Fitting an antibody Fv to a Strongyloidea RmlD_sub_bind domain-containing protein

This site on a Strongyloidea RmlD_sub_bind domain-containing protein posed a mixed chemical problem. Lysines, arginines and acidic residues lay among exposed nonpolar side chains, so a binder had to cover greasy patches without burying unpartnered charges. All structures and binding outcomes here were computed, and none was measured.

Target sequence: MTYFNEKGWENINARITLPLTFDLDQPRNLLSKIITYKEIFDLPVSISILPDCFRALLSLMEKRFGGTLNLVNPEPISLYEIVRVYKEIVDPSIDPKPIGTSSERGQTLLATKGNCALDTTLLESLEDIPKSMTSLRANFEKMRQM

Starting Fv: VH: EVKLHQSGAELVNPGASVKISCKAPGYTIRVPYMEWVKQRPGHGLEWIGEINTKKGTGNYNEKFKDKATFTADTSSNTAYMQLSSLTSDDSAVYYCAKGFALYWGQGTTVTVSS VL: DIELTQSPSSMYASLGERVTITCKASQDISLDLNWFQQKPGKSPKTLIYHALGLEDGVPSRFSGSGSGQDYSLIISSLEFEDMGIYYCLQNYDLTYTFGGGTKLELK

Folding the sequences together gives this model.
Amino acid sequence: MTYFNEKGWENINARITLPLTFDLDQPRNLLSKIITYKEIFDLPVSISILPDCFRALLSLMEKRFGGTLNLVNPEPISLYEIVRVYKEIVDPSIDPKPIGTSSERGQTLLATKGNCALDTTLLESLEDIPKSMTSLRANFEKMRQM
Amino acid sequence: EVKLHQSGAELVNPGASVKISCKAPGYTIRVPYMEWVKQRPGHGLEWIGEINTKKGTGNYNEKFKDKATFTADTSSNTAYMQLSSLTSDDSAVYYCAKGFALYWGQGTTVTVSS
Amino acid sequence: DIELTQSPSSMYASLGERVTITCKASQDISLDLNWFQQKPGKSPKTLIYHALGLEDGVPSRFSGSGSGQDYSLIISSLEFEDMGIYYCLQNYDLTYTFGGGTKLELK
Repeated sequence: MTYFNEKGWENINARITLPLTFDLDQPRNLLSKIITYKEIFDLPVSISILPDCFRALLSLMEKRFGGTLNLVNPEPISLYEIVRVYKEIVDPSIDPKPIGTSSERGQTLLATKGNCALDTTLLESLEDIPKSMTSLRANFEKMRQM
Repeated sequence: EVKLHQSGAELVNPGASVKISCKAPGYTIRVPYMEWVKQRPGHGLEWIGEINTKKGTGNYNEKFKDKATFTADTSSNTAYMQLSSLTSDDSAVYYCAKGFALYWGQGTTVTVSS
Repeated sequence: DIELTQSPSSMYASLGERVTITCKASQDISLDLNWFQQKPGKSPKTLIYHALGLEDGVPSRFSGSGSGQDYSLIISSLEFEDMGIYYCLQNYDLTYTFGGGTKLELK
């Protein structure tokens, strides 16, 4: 299907979820909070790793893309998995525990929220955005070396 | 387990200032914030603000920006809150907290004499 | 500022009873809600963090639930030492806010 609409080439509606940065000096940054928690929910969800998402957005603007897309890193990841990889690479002294989806607490959250995974097919067709785990490991390695 | 130790109770005159300390035991520097909370009977709990103890920069609840001043001494793992121009409305129990209000100090009672 | 509305403001319950306390936020706070208990003359003691996490040393009869704007603290079987005041707190916004508290008393 072909779309010819020059009016839409200058407008981008980007859907972002669970924005993540790697600056622990930002007190309301998601990462800053979850690395302090001993129990963390283990449900894969879409996330927006902001350095990757902003780079992709700038590239889309240069290409004059117009339209709506999900601006999230491909492949959902849980908050528990994020903290587990943070422990592995950055701070082995923490001891995070998962709240699994099979647990009573996890089932209560699933009953109210459901799975929050967004389709990334369009974004991946247009941009070279890294998968969530790939980007996390690279950024955590930078944090370790600082 | 993080145990926060606050300075002792204060009895002060109106118009004076008071400085409350909060000492954290050795903790990781990865998340350097210390938070401050006011509690009065009948007025509930109010977040005063927080300080980045490594940078010395604070975020203040607008209600308290002209009342409270945060400082920190990283060498002693101690944060401070100074309350100025004290009135009877400042009589309260003041808590420090850490870990995004996960761990709490024992509280410091400030009484402003009438 | 995000308003937190706790219900009820006070209640009486019997030993062994299941107790539920609710906290409603004025907007979605994405699980950034803690529950703490305060006994007379004592400092706050965190029970639940991030809506669902159980703090070390807190009995397993305590649990949290909810998402979005609606959260609950549950005590599955009330014990004598559970008397006190329970508060919710949101740390989602730059400015933290607290619920008004729920005083829990034995019948």

Numbering is sequential along each chain, and residues without a heavy-chain or light-chain label are the target's. Each round began from, and was compared with, the best design so far.

Round 1 made light-chain H50I in CDR-L2, where the histidine lay against Y37. The predicted interaction was essentially undisturbed, and the substitution was not kept. Isoleucine still met Y37 and also reached F41, suggesting that this contact did not require a ring.

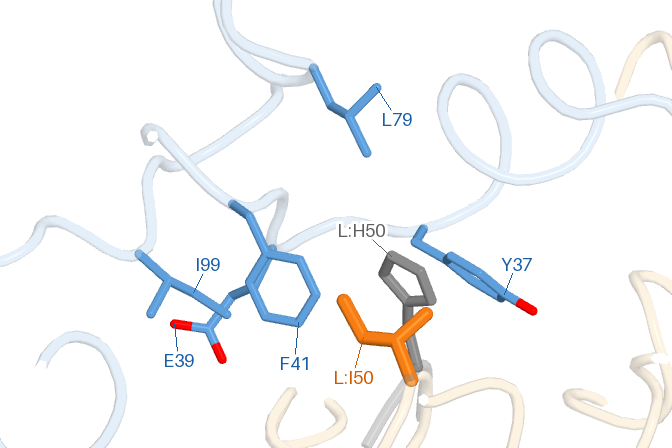
Light-chain H50I near Y37 and F41, with the old side chain gray, the new one orange and target residues blue. The close-ups each come from a single predicted structure, whose polar contacts are dashed; the text follows the consensus of the predictions, so the two can differ.

Round 2 tried heavy-chain E50Y, replacing a CDR-H2 glutamate salt-bridged to R28. Computed binding was far weaker. Tyrosine rested on P27, while the salt bridge and several CDR-L3 contacts with R28 disappeared. The glutamate may have held that arginine where the light chain could reach it.

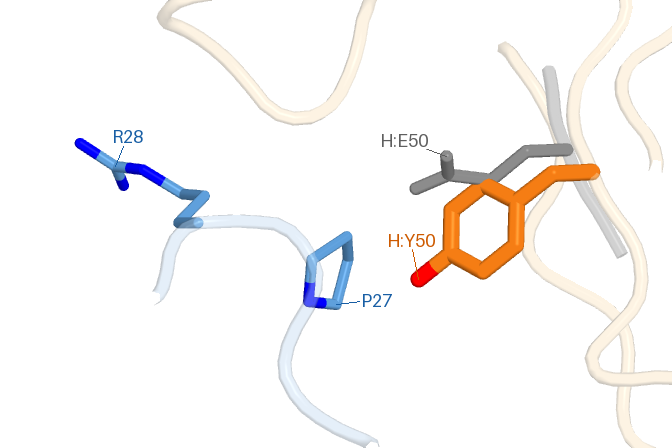
Heavy-chain E50Y beside P27 and R28.

Round 3 combined heavy-chain G99L and light-chain D28G, at positions without steady contacts, with light-chain L52R, where leucine touched L109 and hydrogen-bonded to R105 through its backbone. The set strongly disfavored predicted binding. No reliable pose emerged, so contacts could not explain why, although repulsion between the new arginine and R105 was one possibility.

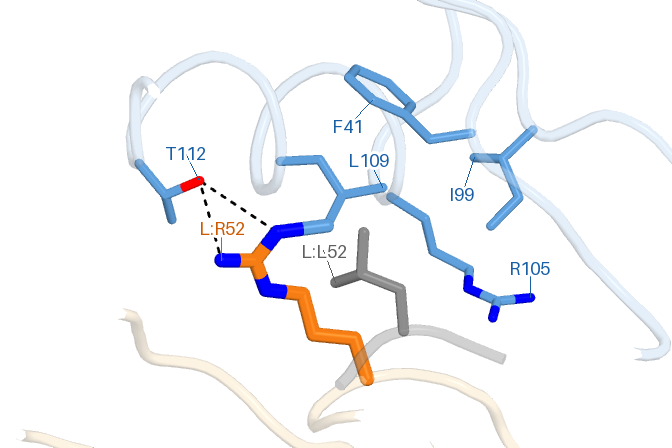
Light-chain L52R near I99, R105 and L109.

Round 4 paired heavy-chain Y33Q with heavy-chain F100V. The CDR-H1 tyrosine had covered D25 and P27, and the CDR-H3 phenylalanine P27, S32, K33 and T36. Together they undermined the modelled interaction. Glutamine retained a hydrogen bond to the D25 backbone, but valine made no lasting contact and the pose shifted. Lost aromatic packing was the likely cost.

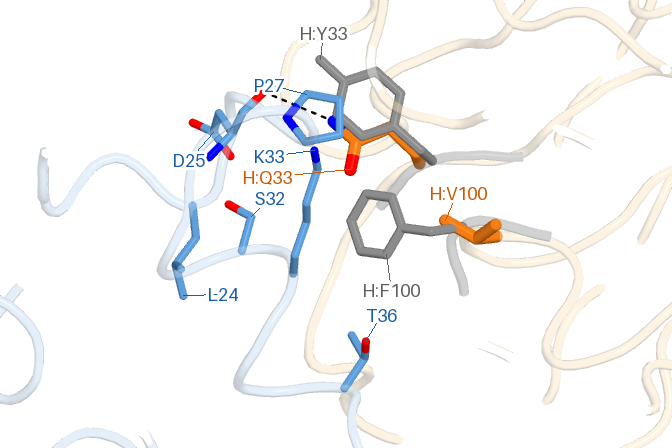
Heavy-chain Y33Q and heavy-chain F100V near D25, P27, K33 and T36.

Round 5 made heavy-chain T28N, E50T and F100Y, replacing a threonine with no steady partner, the glutamate paired with R28 and the ring against K33. Binding was computed to be weaker. Tyrosine preserved the ring's packing, but neither other new residue engaged the target, and CDR-L3 again lost several contacts with R28. That pointed toward the missing glutamate without isolating it.

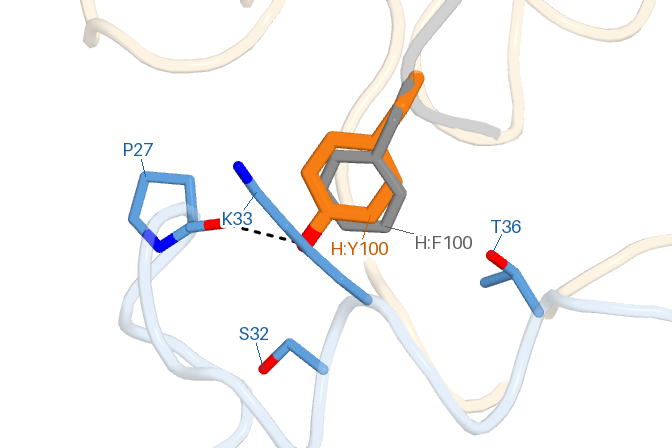
Heavy-chain F100Y among P27, S32, K33 and T36.

Round 6 introduced heavy-chain R30H and light-chain G53S. The arginine had bonded to D91 and the V90 backbone, while the glycine grazed E39 and R105. The pair disfavored predicted binding. Histidine settled against I35, T36 and I94, serine only brushed R105, and light-chain hydrogen bonds to E39 and T112 vanished. Shorter and mostly neutral, histidine probably could not replace arginine's reach and charge.

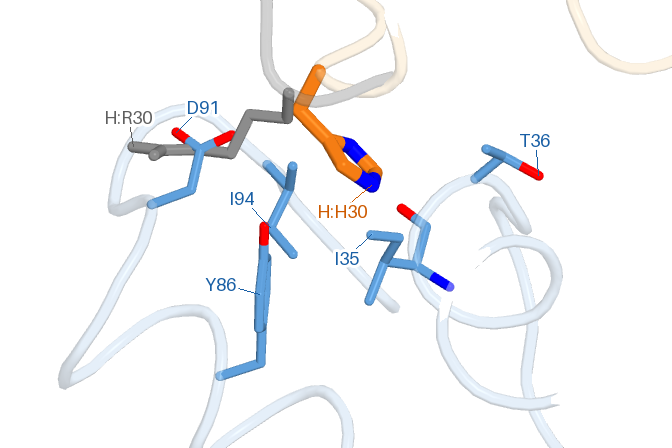
Heavy-chain R30H near I35, D91 and I94, with the old binder laid onto the new pose.

Round 7 tested light-chain S30G in CDR-L1, where serine had no stable target contact. The modelled interaction was about the same, and serine stayed. Glycine made no contact either, as expected of a peripheral position.

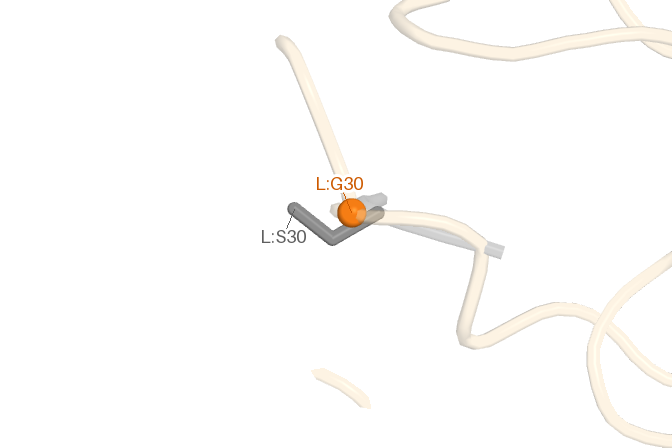
Light-chain S30G, with no target residue close enough to draw.

Round 8 made heavy-chain Y33F, at the ring over D25 and P27, and light-chain L54R, where the backbone bonded to E39. Computed binding was tighter, and both were carried forward. Phenylalanine gave up the hydrogen bond to D25 but lay along D25, Q26 and P27. Arginine kept the backbone bond, although it sat near the like charge of R105. Better ring packing was plausible, but neither substitution was tested alone.

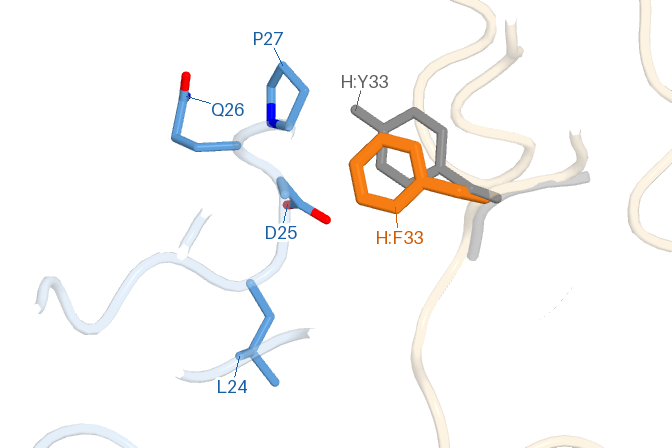
Heavy-chain Y33F beside D25, Q26 and P27.

Round 9 combined heavy-chain F100L, at the ring against S32, K33 and T36, with light-chain D32V, at the CDR-L1 salt bridge to K33. The predicted interaction was severely undermined, and no dependable pose remained. Removing both the aromatic neighbor and the countercharge of K33 may have been responsible.

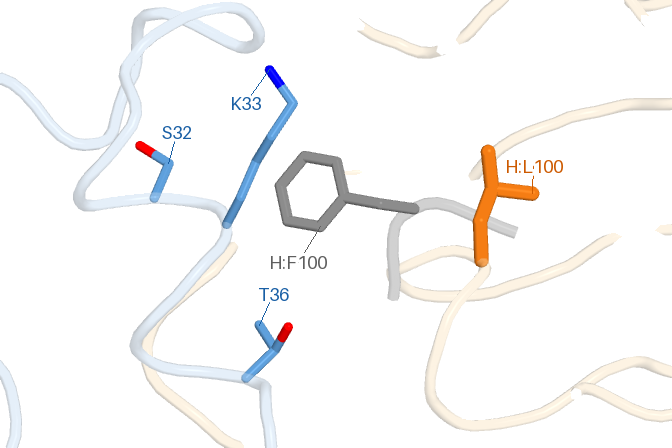
Heavy-chain F100L near S32, K33 and T36.

Round 10 changed that ring with heavy-chain F100Y and added heavy-chain L102S, where leucine had no steady contact. Computed binding was roughly unaltered, and neither was retained. Serine stayed unengaged, while tyrosine kept the packing and hydrogen-bonded to the P27 backbone. Elsewhere, light-chain D56 lost its salt bridge to K38. Either aromatic ring apparently fitted.

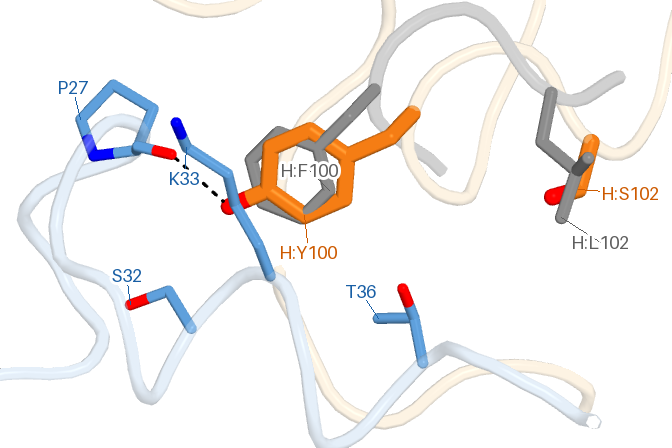
Heavy-chain F100Y and heavy-chain L102S with P27, S32, K33 and T36.

Round 11 tried heavy-chain Y27R at a CDR-H1 position that did not steadily touch the target. Its influence on predicted binding was about neutral, and it was dropped. Arginine found no partner either, which probably explained the indifference.

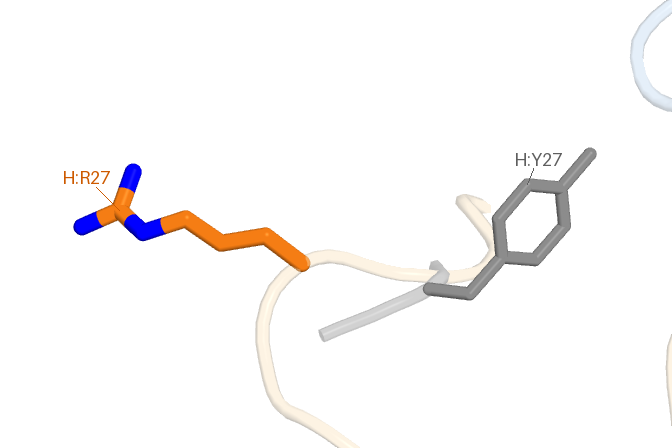
Heavy-chain Y27R, with the old binder laid onto the new pose and no target residue close enough to draw.

Round 12 made heavy-chain I29S in CDR-H1, where isoleucine just brushed T36. This reinforced the modelled interaction and was kept. Serine had no steady contact itself, but neighboring heavy-chain R30 gained packing against L24 and V90, and light-chain D32 against K33. The smaller residue may have let the loop settle more favorably.

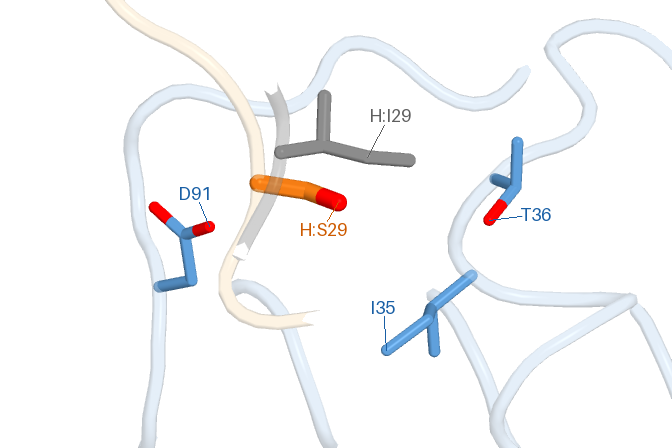
Heavy-chain I29S near I35, T36 and D91.

Round 13 introduced light-chain D32Q, D56Y and Y96F. The aspartates had paired with K33 and K38 respectively, and the tyrosine lay against R28. Binding was computed to be weaker. Glutamine hydrogen-bonded to K33, the new tyrosine touched K38, and phenylalanine still met R28. Neutral contacts seemed a poor exchange for the salt bridges.

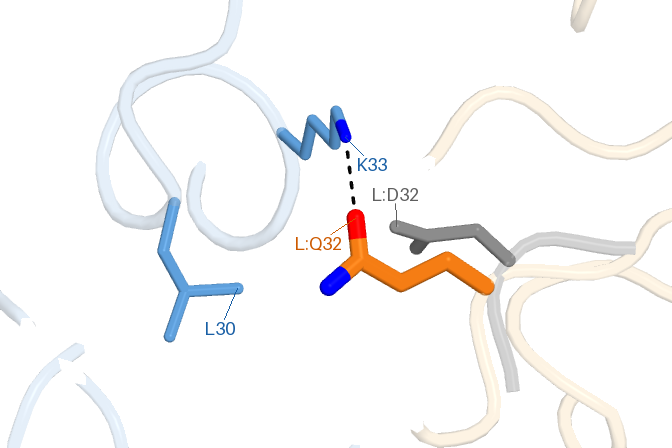
Light-chain D32Q beside target L30 and K33.

Round 14 combined heavy-chain E50S, heavy-chain L102D and light-chain L52V. The old residues had respectively paired with R28, grazed T36 and Y37, and contacted R105 and L109. The set strongly disfavored predicted binding. Aspartate bridged to K38 and valine added I99, but serine made no contact, and heavy-chain F100 lost S32 and K33. Removing the glutamate was again a likely contributor.

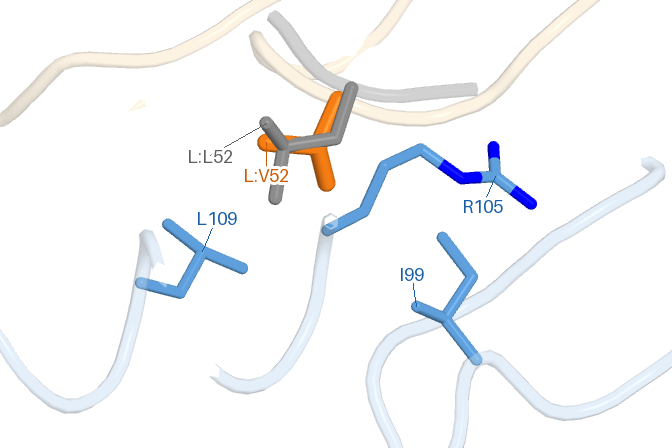
Light-chain L52V near I99, R105 and L109.

Round 15 tested heavy-chain F33E at the ring covering D25, Q26 and P27. The substitution undermined the predicted interaction. Glutamate touched only P27, probably paying both for lost ring surface and for bringing negative charge near D25.

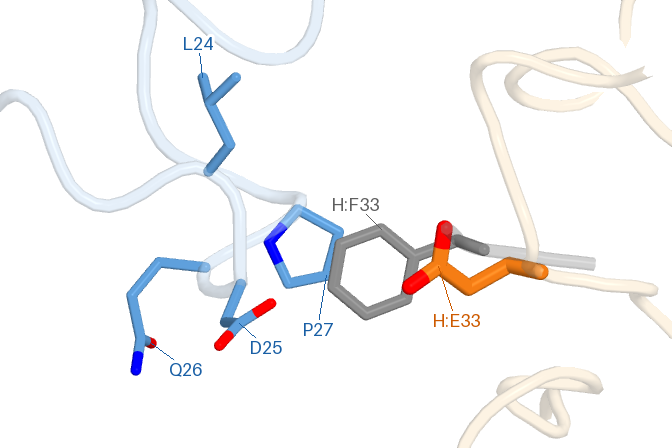
Heavy-chain F33E beside D25, Q26 and P27.

Round 16 made heavy-chain K54R, light-chain Y49R and light-chain Y96D. The lysine had paired with D25, the first tyrosine, a framework residue, met Y37 and the E39 backbone, and the second touched R28. Computed binding was tighter, and all three were kept. Heavy-chain R54 preserved the salt bridge, light-chain R49 hydrogen-bonded to T36 while lying against it and Y37, and light-chain D96 had no steady contact. The new bonding to T36 may have helped, but credit could not be assigned.

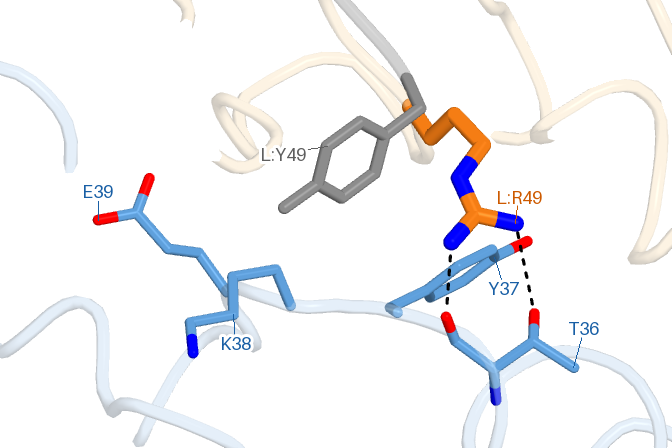
Light-chain Y49R near T36, Y37, K38 and E39.

The best design overall carried heavy-chain I29S, Y33F and K54R with light-chain Y49R, L54R and Y96D. It had a confidently modelled interface and was predicted to bind far better than the start.

Final Fv: VH: EVKLHQSGAELVNPGASVKISCKAPGYTSRVPFMEWVKQRPGHGLEWIGEINTRKGTGNYNEKFKDKATFTADTSSNTAYMQLSSLTSDDSAVYYCAKGFALYWGQGTTVTVSS VL: DIELTQSPSSMYASLGERVTITCKASQDISLDLNWFQQKPGKSPKTLIRHALGREDGVPSRFSGSGSGQDYSLIISSLEFEDMGIYYCLQNYDLTDTFGGGTKLELK

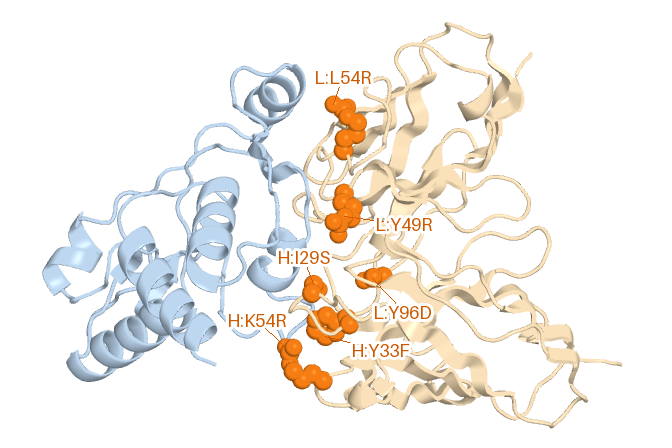
The final complex, with the target pale blue, the binder pale orange and side chains differing from the start as orange spheres.

The predictions favored aromatic packing surrounded by complementary charges. That meant phenylalanine at heavy-chain 33 over the loop from D25 to P27, and phenylalanine or tyrosine at heavy-chain 100 against the helix bearing K33. Around them, light-chain D32 and light-chain D56 paired with K33 and K38, while basic residues at heavy-chain 54 and 55 met D25. Serine was preferred to isoleucine at heavy-chain 29, and long hydrogen-bonding arginines appeared to suit heavy-chain 30 and light-chain 49. Glutamate was also favored at heavy-chain 50, since every design replacing it fared worse, although in the final model it lay against P27 instead of bridging to R28. Much of this evidence came from combined substitutions, but it argued against shrinking the two rings, neutralizing the lysines' acidic partners or placing an acid beside D25.